Engineer: What is the target, and where does the binder sit?

Analyst: It is Cas2, a CRISPR-associated endoribonuclease from Erysipelotrichales. The binder, a nanobody, covers a largely hydrophobic patch of strands and an adjoining helix. All structures and binding outcomes here are computed, and none is measured.

Engineer: The target sequence is: MKKYTKGLKYGGNMYLIVIYDIKQEENYTKRQRYVFKTCKKYLTHIQNSVFEGELDRAQYLSLSSELKKYLIEDIDSCIIFSARNNVWMKKDFITRKLEGNDQFI

The starting nanobody is: EVQLVESGGGLVQAGDSLRLSCTASGRISRNSAMAWFRQAPGKEREFVSVILRRLGITDYADSVRGRFSISADSAKNTVYLQMNSLKPEDTAVYYCAVAGGISFGLLYDEDVYDHWGQGTQVTVSS

In silico complex, binder last:
């Protein structure tokens, strides 16, 4: 099943947040660097392992395909999250980051 | 194996409030999203709300925005849906769902979620 294409039914471009956690196990340094570089190619780095941006369908599919190359099932975590109304989330999230510490749960 | 147990449904009148709870057992990633969906009689199941617990990021269907609030208690692996100003149109079976640790998809799409609860009935009379 191709879950990655269903975002386009909500109006084309998608506002995305990517959050990942690469475990310090097999090939950690390479996997961490590859995942980070891949996210930077498509998205804006917010902090730590969190990225955000607005992508069309082709960019989303490319990002997803590239990330899968270095993620290890049941060891790593990586979620691509798209909100239906990105204005609230994007504004609130950016504001919390600019104010500094204690912004995350 | 992840299991979800929902509670808090019931029969109320328009304008009332209800709070739904969903507790997950088993191992779930701290990065996993937890969501609520609902299915009204004769309709397809639809997205209600989602929380990305680690960042506290939330989103809502337009029909509930401003009236419903999703929150989480990570210590108890529990997500809540506070439903205020209930309308007869909110009558549905409400389902809790959890995405897997590696989930590439749109969090308002039910196909992203690997684990589902049994559902809890909410009925809002006029």
């Amino acid at each position: 099943m191709k879950k990655y294409t269903k975002g386009l039914k909500y109006g084309g471009n998608m506002y995305l947040i990517v959050i990942y956690d690469i475990k310090q196990e097999e090939n950690y340094t390479k996997r961490q660097r590859y995942v980070f570089k891949t996210c930077k190619k498509y998205l804006t780095h917010i902090q730590n392992s969190v990225f955000e941006g607005e992508l069309d369908r082709a960019q989303y599919l490319s990002l997803s395909s590239e990330l899968k190359k270095y993620l290890i099932e049941d060891i790593d975590s990586c979620i691509i999250f798209s909100a239906r109304n990105n204005v609230w989330m994007k504004k609130d999230f950016i504001t919390r980051k600019l104010e500094g510490n204690d912004q995350f749960i | 194996e992840v299991q979800l147990v929902e509670s808090g449904g019931g029969l109320v009148q328009a304008g009332d409030s209800l709070r739904l709870s969903c507790t997950a057992s088993g191992r779930i990633s701290r990065n996993s999203a937890m969501a609520w969906f609902r299915q009204a009689p004769g309709k397809e199941r639809e997205f209600v709300s989602v929380i990305l617990r680690r960042l506290g990021i939330t989103d809502y269907a337009d029909s509930v925005r401003g009236r419903f609030s999703i929150s989480a208690d990570s210590a108890k692996n529990t997500v809540y849906l506070q439903m205020n100003s209930l309308k007869p149109e909110d009558t549905a079976v409400y389902y809790c769902a959890v995405a897997g640790g590696i989930s590439f998809g749109l969090l308002y799409d039910e196909d992203v979620y690997d684990h589902w609860g049994q559902g809890t009935q909410v009925t809002v009379s006029s």

Numbering is sequential along each chain, with no antibody scheme. What does I57->L + F104->L do?

Analyst: The binder's I57, in CDR2, touches target F81, M89 and F93. Its F104, in CDR3, lies against target Y4, S64, L67, K68, L71, C78 and I80. The mutant brings a large predicted gain and becomes the working design. L57 meets target I17 and F81. L104 loses Y4 and L71 but takes over binder G105's backbone hydrogen bond to target Y60. Leucine may fit these spaces better, though neither mutation is isolated.

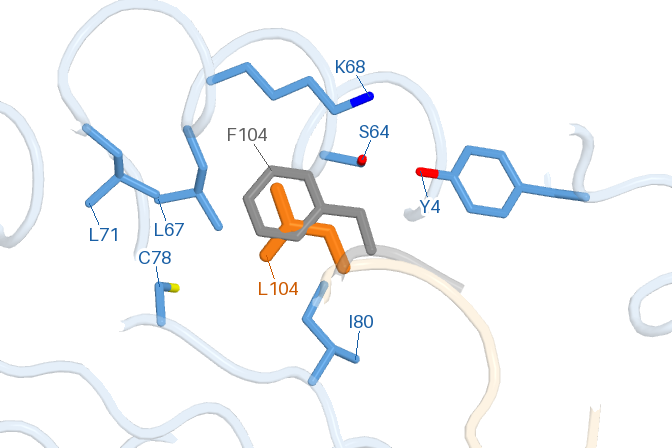
F104->L beside target S64, L67, K68 and I80, with the old side chain gray, the new one orange and target residues blue. Each close-up shows one of several predicted models, with close polar atoms joined by dashes; some don't hold up in repeat predictions, and the text doesn't count them.

Engineer: What about A33->K + L107->I?

Analyst: A33, in CDR1, grazes target I79, while L107, in CDR3, rests on I79 and F81. Computed binding goes down sharply, and no reliable placement emerges. Putting lysine's charge against a hydrophobic strand is the likelier problem.

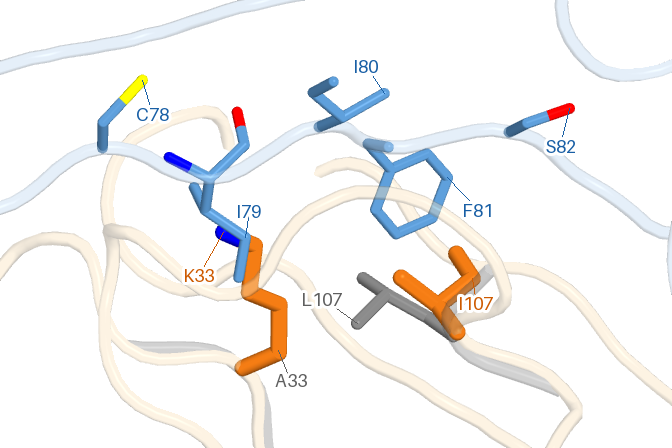
A33->K + L107->I near target I79 and F81, overlaid on the earlier pose.

Engineer: And L57->F + L107->F?

Analyst: Both leucines touch target F81, with L57 also on I17 and L107 on I79. This scores far below the working design, with no dependable pose. Two added rings may crowd F81.

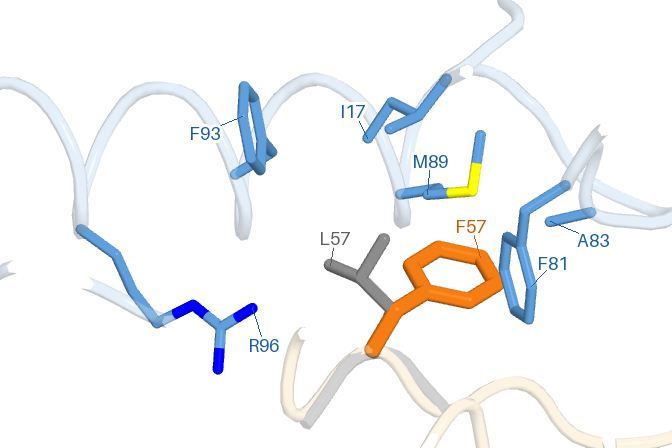
L57->F near target I17, F81 and M89, overlaid on the earlier pose.

Engineer: How does L106->F + L107->Q + D111->S fare?

Analyst: Within CDR3, L106 contacts target G7, L8 and M14, L107 covers I79 and F81, and D111 brushes K2. The predicted loss is large and the pose uncertain. Polar glutamine may suit L107's greasy surroundings poorly, but the other mutations could contribute.

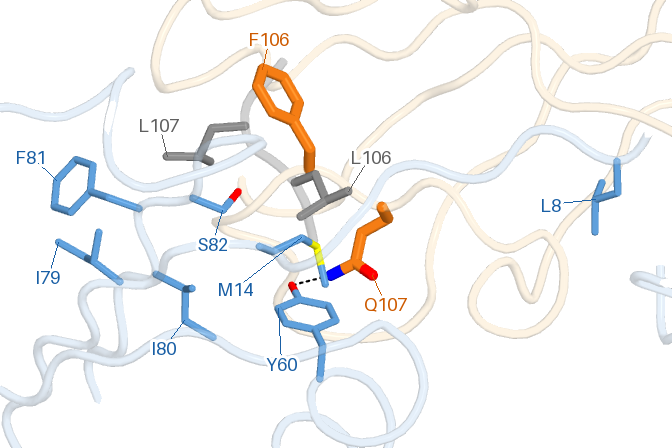
L106->F + L107->Q with target L8, M14, I79 and F81.

Engineer: What happens with D59->S + S103->A?

Analyst: D59, in CDR2, touches target A83 and hydrogen-bonds to R84's backbone. S103, in CDR3, pairs its backbone with target C78 and I80. Computed binding is essentially unchanged, so the working design stays. S59 only skims target F81, while A103 keeps the pairing, which needs no hydroxyl. D59's hydrogen bond looks dispensable.

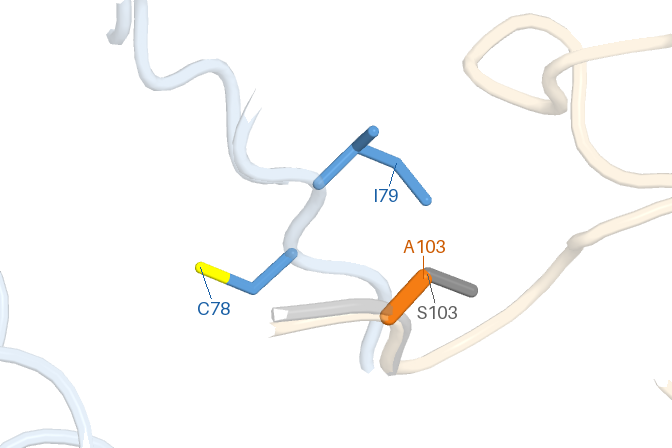
S103->A beside target C78 and I79.

Engineer: And S103->N + L107->R?

Analyst: S103 pairs with the target strand whose I79 and F81 support L107. The mutant comes out far behind in the prediction, without a trustworthy pose. Burying arginine's charge there would plausibly be costly, though asparagine's share is unknown.

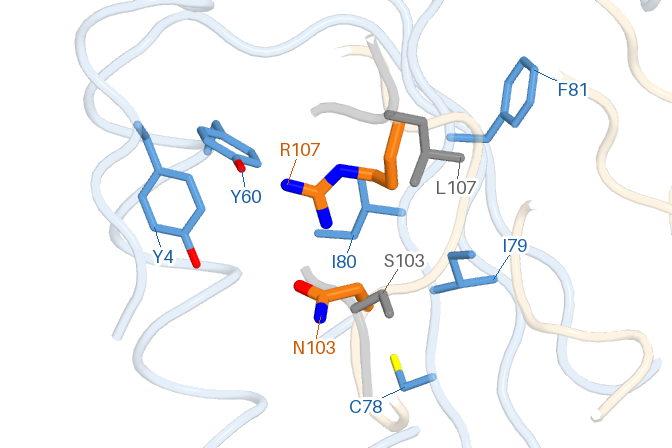
S103->N + L107->R along target C78 to F81, overlaid on the earlier pose.

Engineer: What does R53->Y + L55->E do in CDR2?

Analyst: R53 has no lasting target contact. L55 nestles among target I19, V50 and F104, and its backbone hydrogen-bonds to R96. The result is a large predicted loss with no settled placement. Glutamate probably sheds water in that nonpolar cluster and gets little in return.

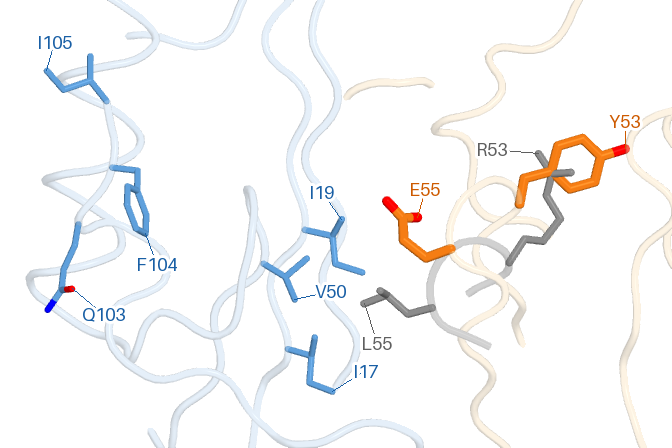
R53->Y + L55->E with target I19, V50 and F104.

Engineer: What about S103->R + G105->D?

Analyst: S103 bonds to the target backbone at C78 and I80, and G105 lightly touches target Y4, Y60 and I80. Computed binding goes down steeply, leaving the pose unresolved. Two larger, charged side chains may not fit where CDR3 runs so close to the target.

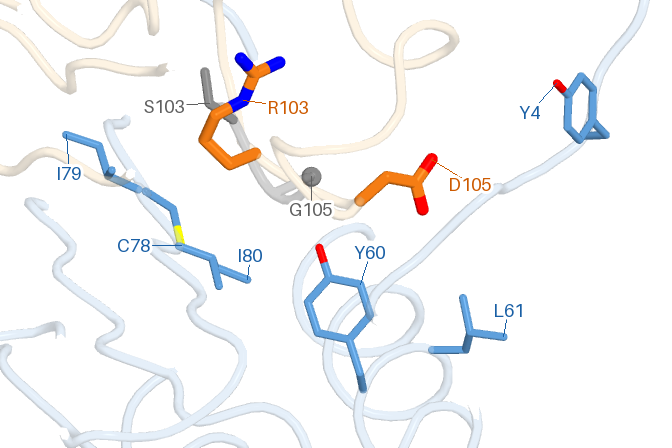
S103->R + G105->D near target Y4, Y60, C78 and I80.

Engineer: How about L57->R + G101->P + S103->A?

Analyst: L57 sits on target I17 and F81. G101 pairs backbones with C78, and S103 with C78 and I80. The mutant scores far below the working design and has no convincing pose. Since A103 is tolerated alongside S59, suspicion falls on arginine's charge or on proline, which lacks a backbone NH and restricts the loop.

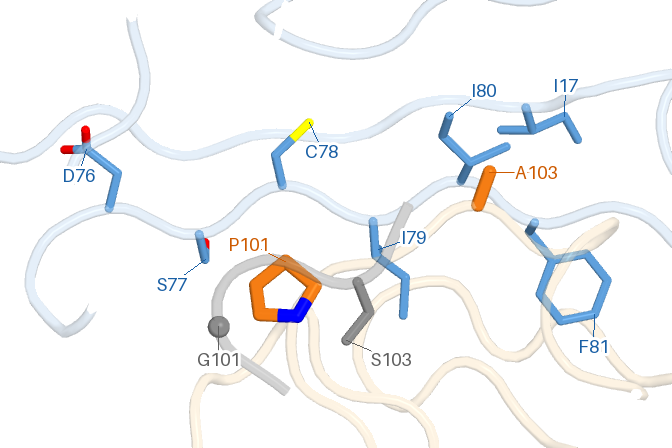
G101->P + S103->A beside target S77, C78 and I80, overlaid on the earlier pose.

Engineer: And L55->Y + L106->Y + Y113->M?

Analyst: L55 leans on target I19, V50 and F104, and L106 on G7, L8 and M14. Y113, in CDR3, makes no steady contact. A large predicted loss follows, with the binder's position in doubt. Either new tyrosine might be too bulky or too polar.

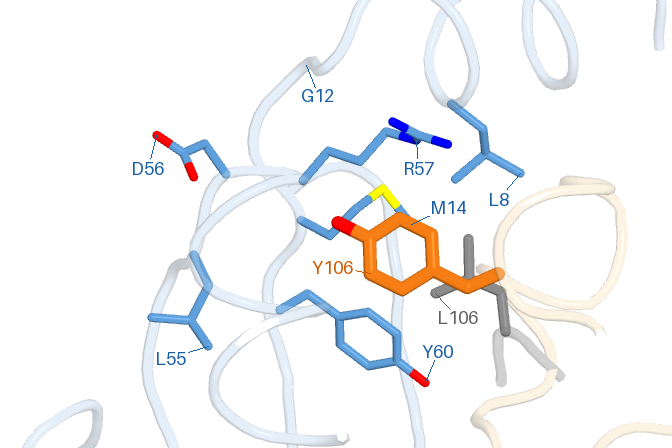
L106->Y near target L8, M14 and Y60.

Engineer: What comes of S103->Q + Y108->N + Y113->F?

Analyst: S103 pairs with target C78 and I80. Y108, in CDR3, touches target G7 and R84 and hydrogen-bonds to G7's backbone, while Y113 has no regular partner. The mutant comes out behind in the prediction. Q103 preserves the pairing and binder L52 gains target I19, but neither N108 nor F113 holds a contact. Losing Y108's interactions is a plausible cause.

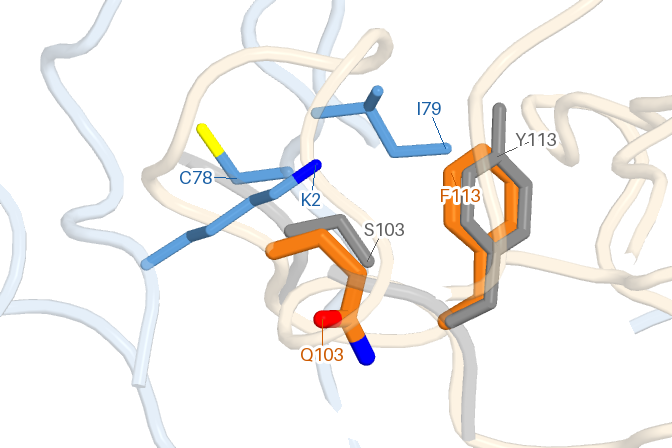
S103->Q + Y113->F with target K2, C78 and I79.

Engineer: What about D59->A + L107->I + Y108->D?

Analyst: D59 contacts target A83 and R84's backbone, L107 contacts I79 and F81, and Y108 contacts G7 and R84. Computed binding goes up, making this the working design. The pose shifts, and A59 now meets target F81 and M89. I107 lies along F81, S82 and A83, bonding backbone to backbone with S82. D108 touches A83 and V87 and forms a salt bridge with R84, which asparagine could not.

Elsewhere, binder T58 and Y60 pair with the backbones of target K90 and W88, and binder F47 reaches V87, although L106 leaves target L8. The gain probably reflects this whole rearrangement. I107's presence here also strengthens the case against K33.

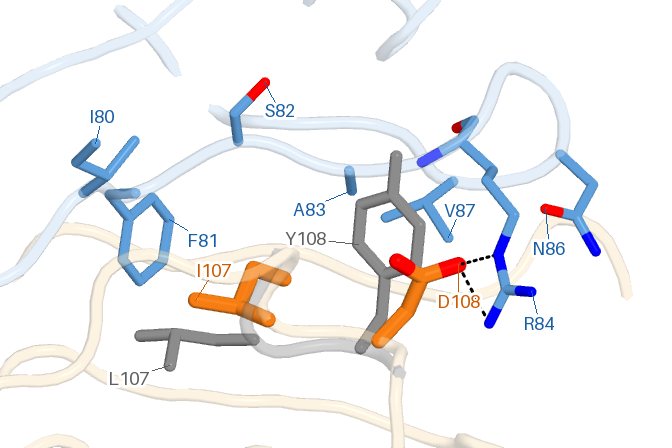
L107->I + Y108->D with target F81, S82, R84 and V87.

Engineer: How does L52->M + L57->F fare?

Analyst: In CDR2, L52 touches target I19 and F81, and L57 now touches I17, F81 and F93. This scores below the working design. M52 keeps the same partners, F57 adds M89 and K90, and binder R30 gains a salt bridge to target D21. However, D108 loses its packing and backbone hydrogen bond with R84. The ring may nudge the binder out of position, but the contacts don't settle it.

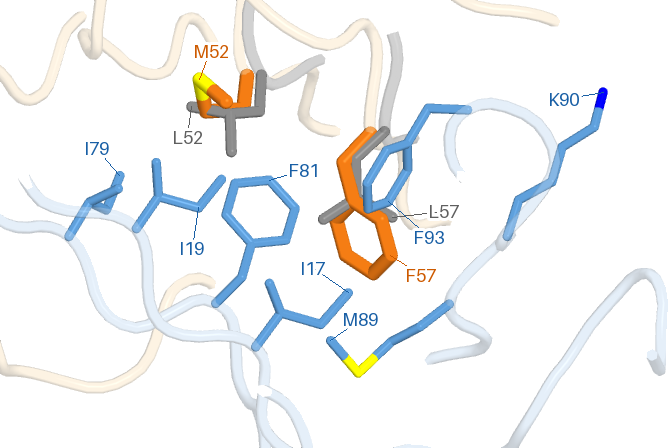
L52->M + L57->F among target I17, I19, F81, M89 and F93.

Engineer: And L55->G + I102->M?

Analyst: L55 contacts target I19, V50, F93 and L98, while I102, in CDR3, contacts L71 and E73. The predicted loss is large. M102 adds target S77 and C78, but G55 hardly reaches leucine's partners. Binder V50, L57 and A59 all leave target F81 as A33 and S103 move onto it. Removing the leucine probably leaves a hollow that unsettles CDR2.

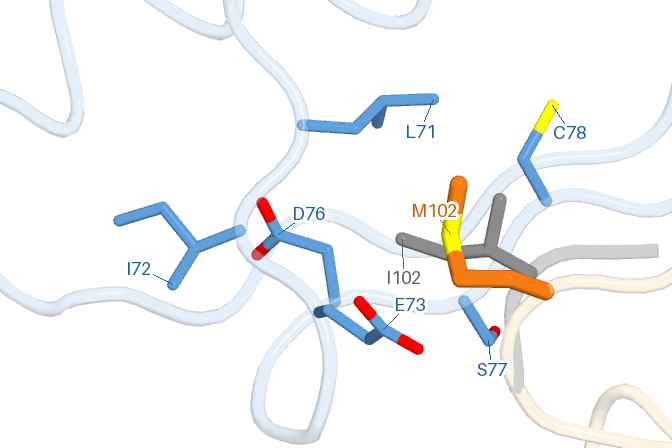
I102->M near target L71, E73, S77 and C78.

Engineer: What does A33->L + G100->Q do?

Analyst: A33 only just reaches target I79, and G100, in CDR3, has no stable contact. The mutant comes out ahead in the prediction and becomes the working design. L33 settles against target I79 and F81, while binder L106 trades target A83 for Y60. Q100 still has no steady partner, so leucine filling hydrophobic space is the likelier cause, although glutamine could affect loop shape.

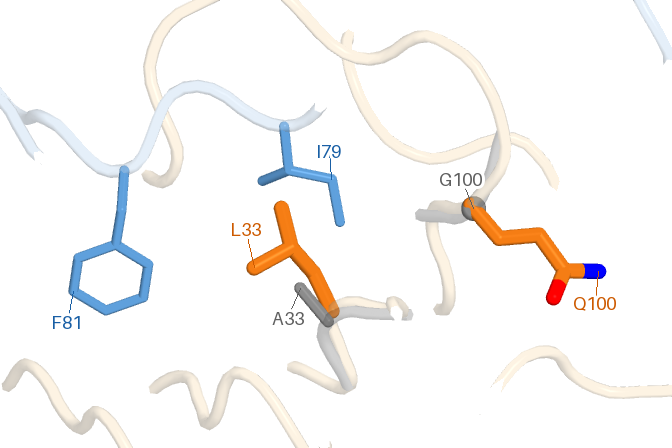
A33->L + G100->Q with target I79 and F81.

Engineer: What about L57->V + G101->Y + I102->Y?

Analyst: L57 rests on target I17, F81 and F93, G101 pairs with C78, and I102 touches L71 and E73. Computed binding goes down substantially. The shorter V57 loses F93. Y101 keeps the pairing and adds S77, and Y102 retains isoleucine's partners. Binder N31 loses its hydrogen bond to target S77, F47 leaves V87, and L55 leaves target V50. Despite new contacts at binder L52 and S103, the tyrosines may disturb the overall fit.

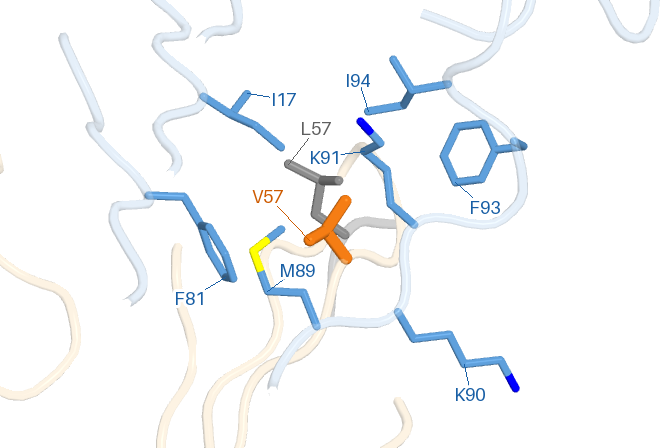
L57->V near target I17, F81 and F93.

Engineer: Which design is best overall?

Analyst: The one carrying A33->L + I57->L + D59->A + G100->Q + F104->L + L107->I + Y108->D. It scores far above the start, with a confidently predicted interface.

Its sequence is: EVQLVESGGGLVQAGDSLRLSCTASGRISRNSLMAWFRQAPGKEREFVSVILRRLGLTAYADSVRGRFSISADSAKNTVYLQMNSLKPEDTAVYYCAVAQGISLGLIDDEDVYDHWGQGTQVTVSS

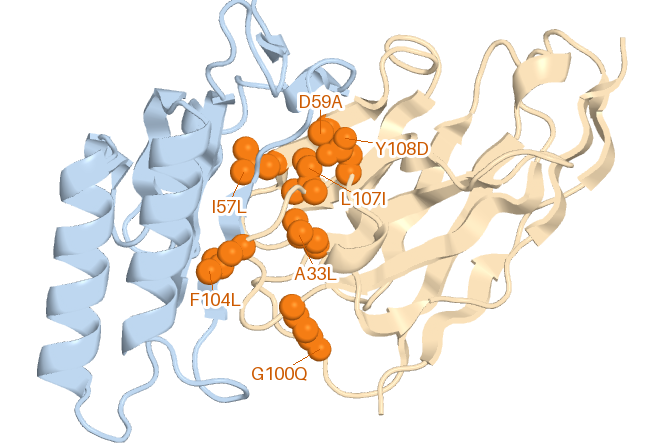
The final complex, with the target pale blue, the binder pale orange and side chains that differ from the start as orange spheres.

Engineer: So what does this target want from a binder?

Analyst: The predictions favor aliphatic side chains around target F81: binder L33, V50, L52, L57, A59 and I107. They also favor binder L55 against target I19, V50 and F93, and binder L104 between the target's helix and strand, near L67 and I80.

Backbone pairing holds this arrangement in the model. Binder G101 and S103 pair with target C78 and I80, I107 with S82, and T58 and Y60 with K90 and W88. An acidic side chain at binder 108 suits target R84.

Because every mutant combines mutations, the cautions are inferences. The predictions favor keeping charged or polar side chains out of binder positions 33, 55, 57 and 107, and aromatic rings out of 55, 57 and 107. They also favor avoiding glycine at 55, and proline or tyrosine at 101.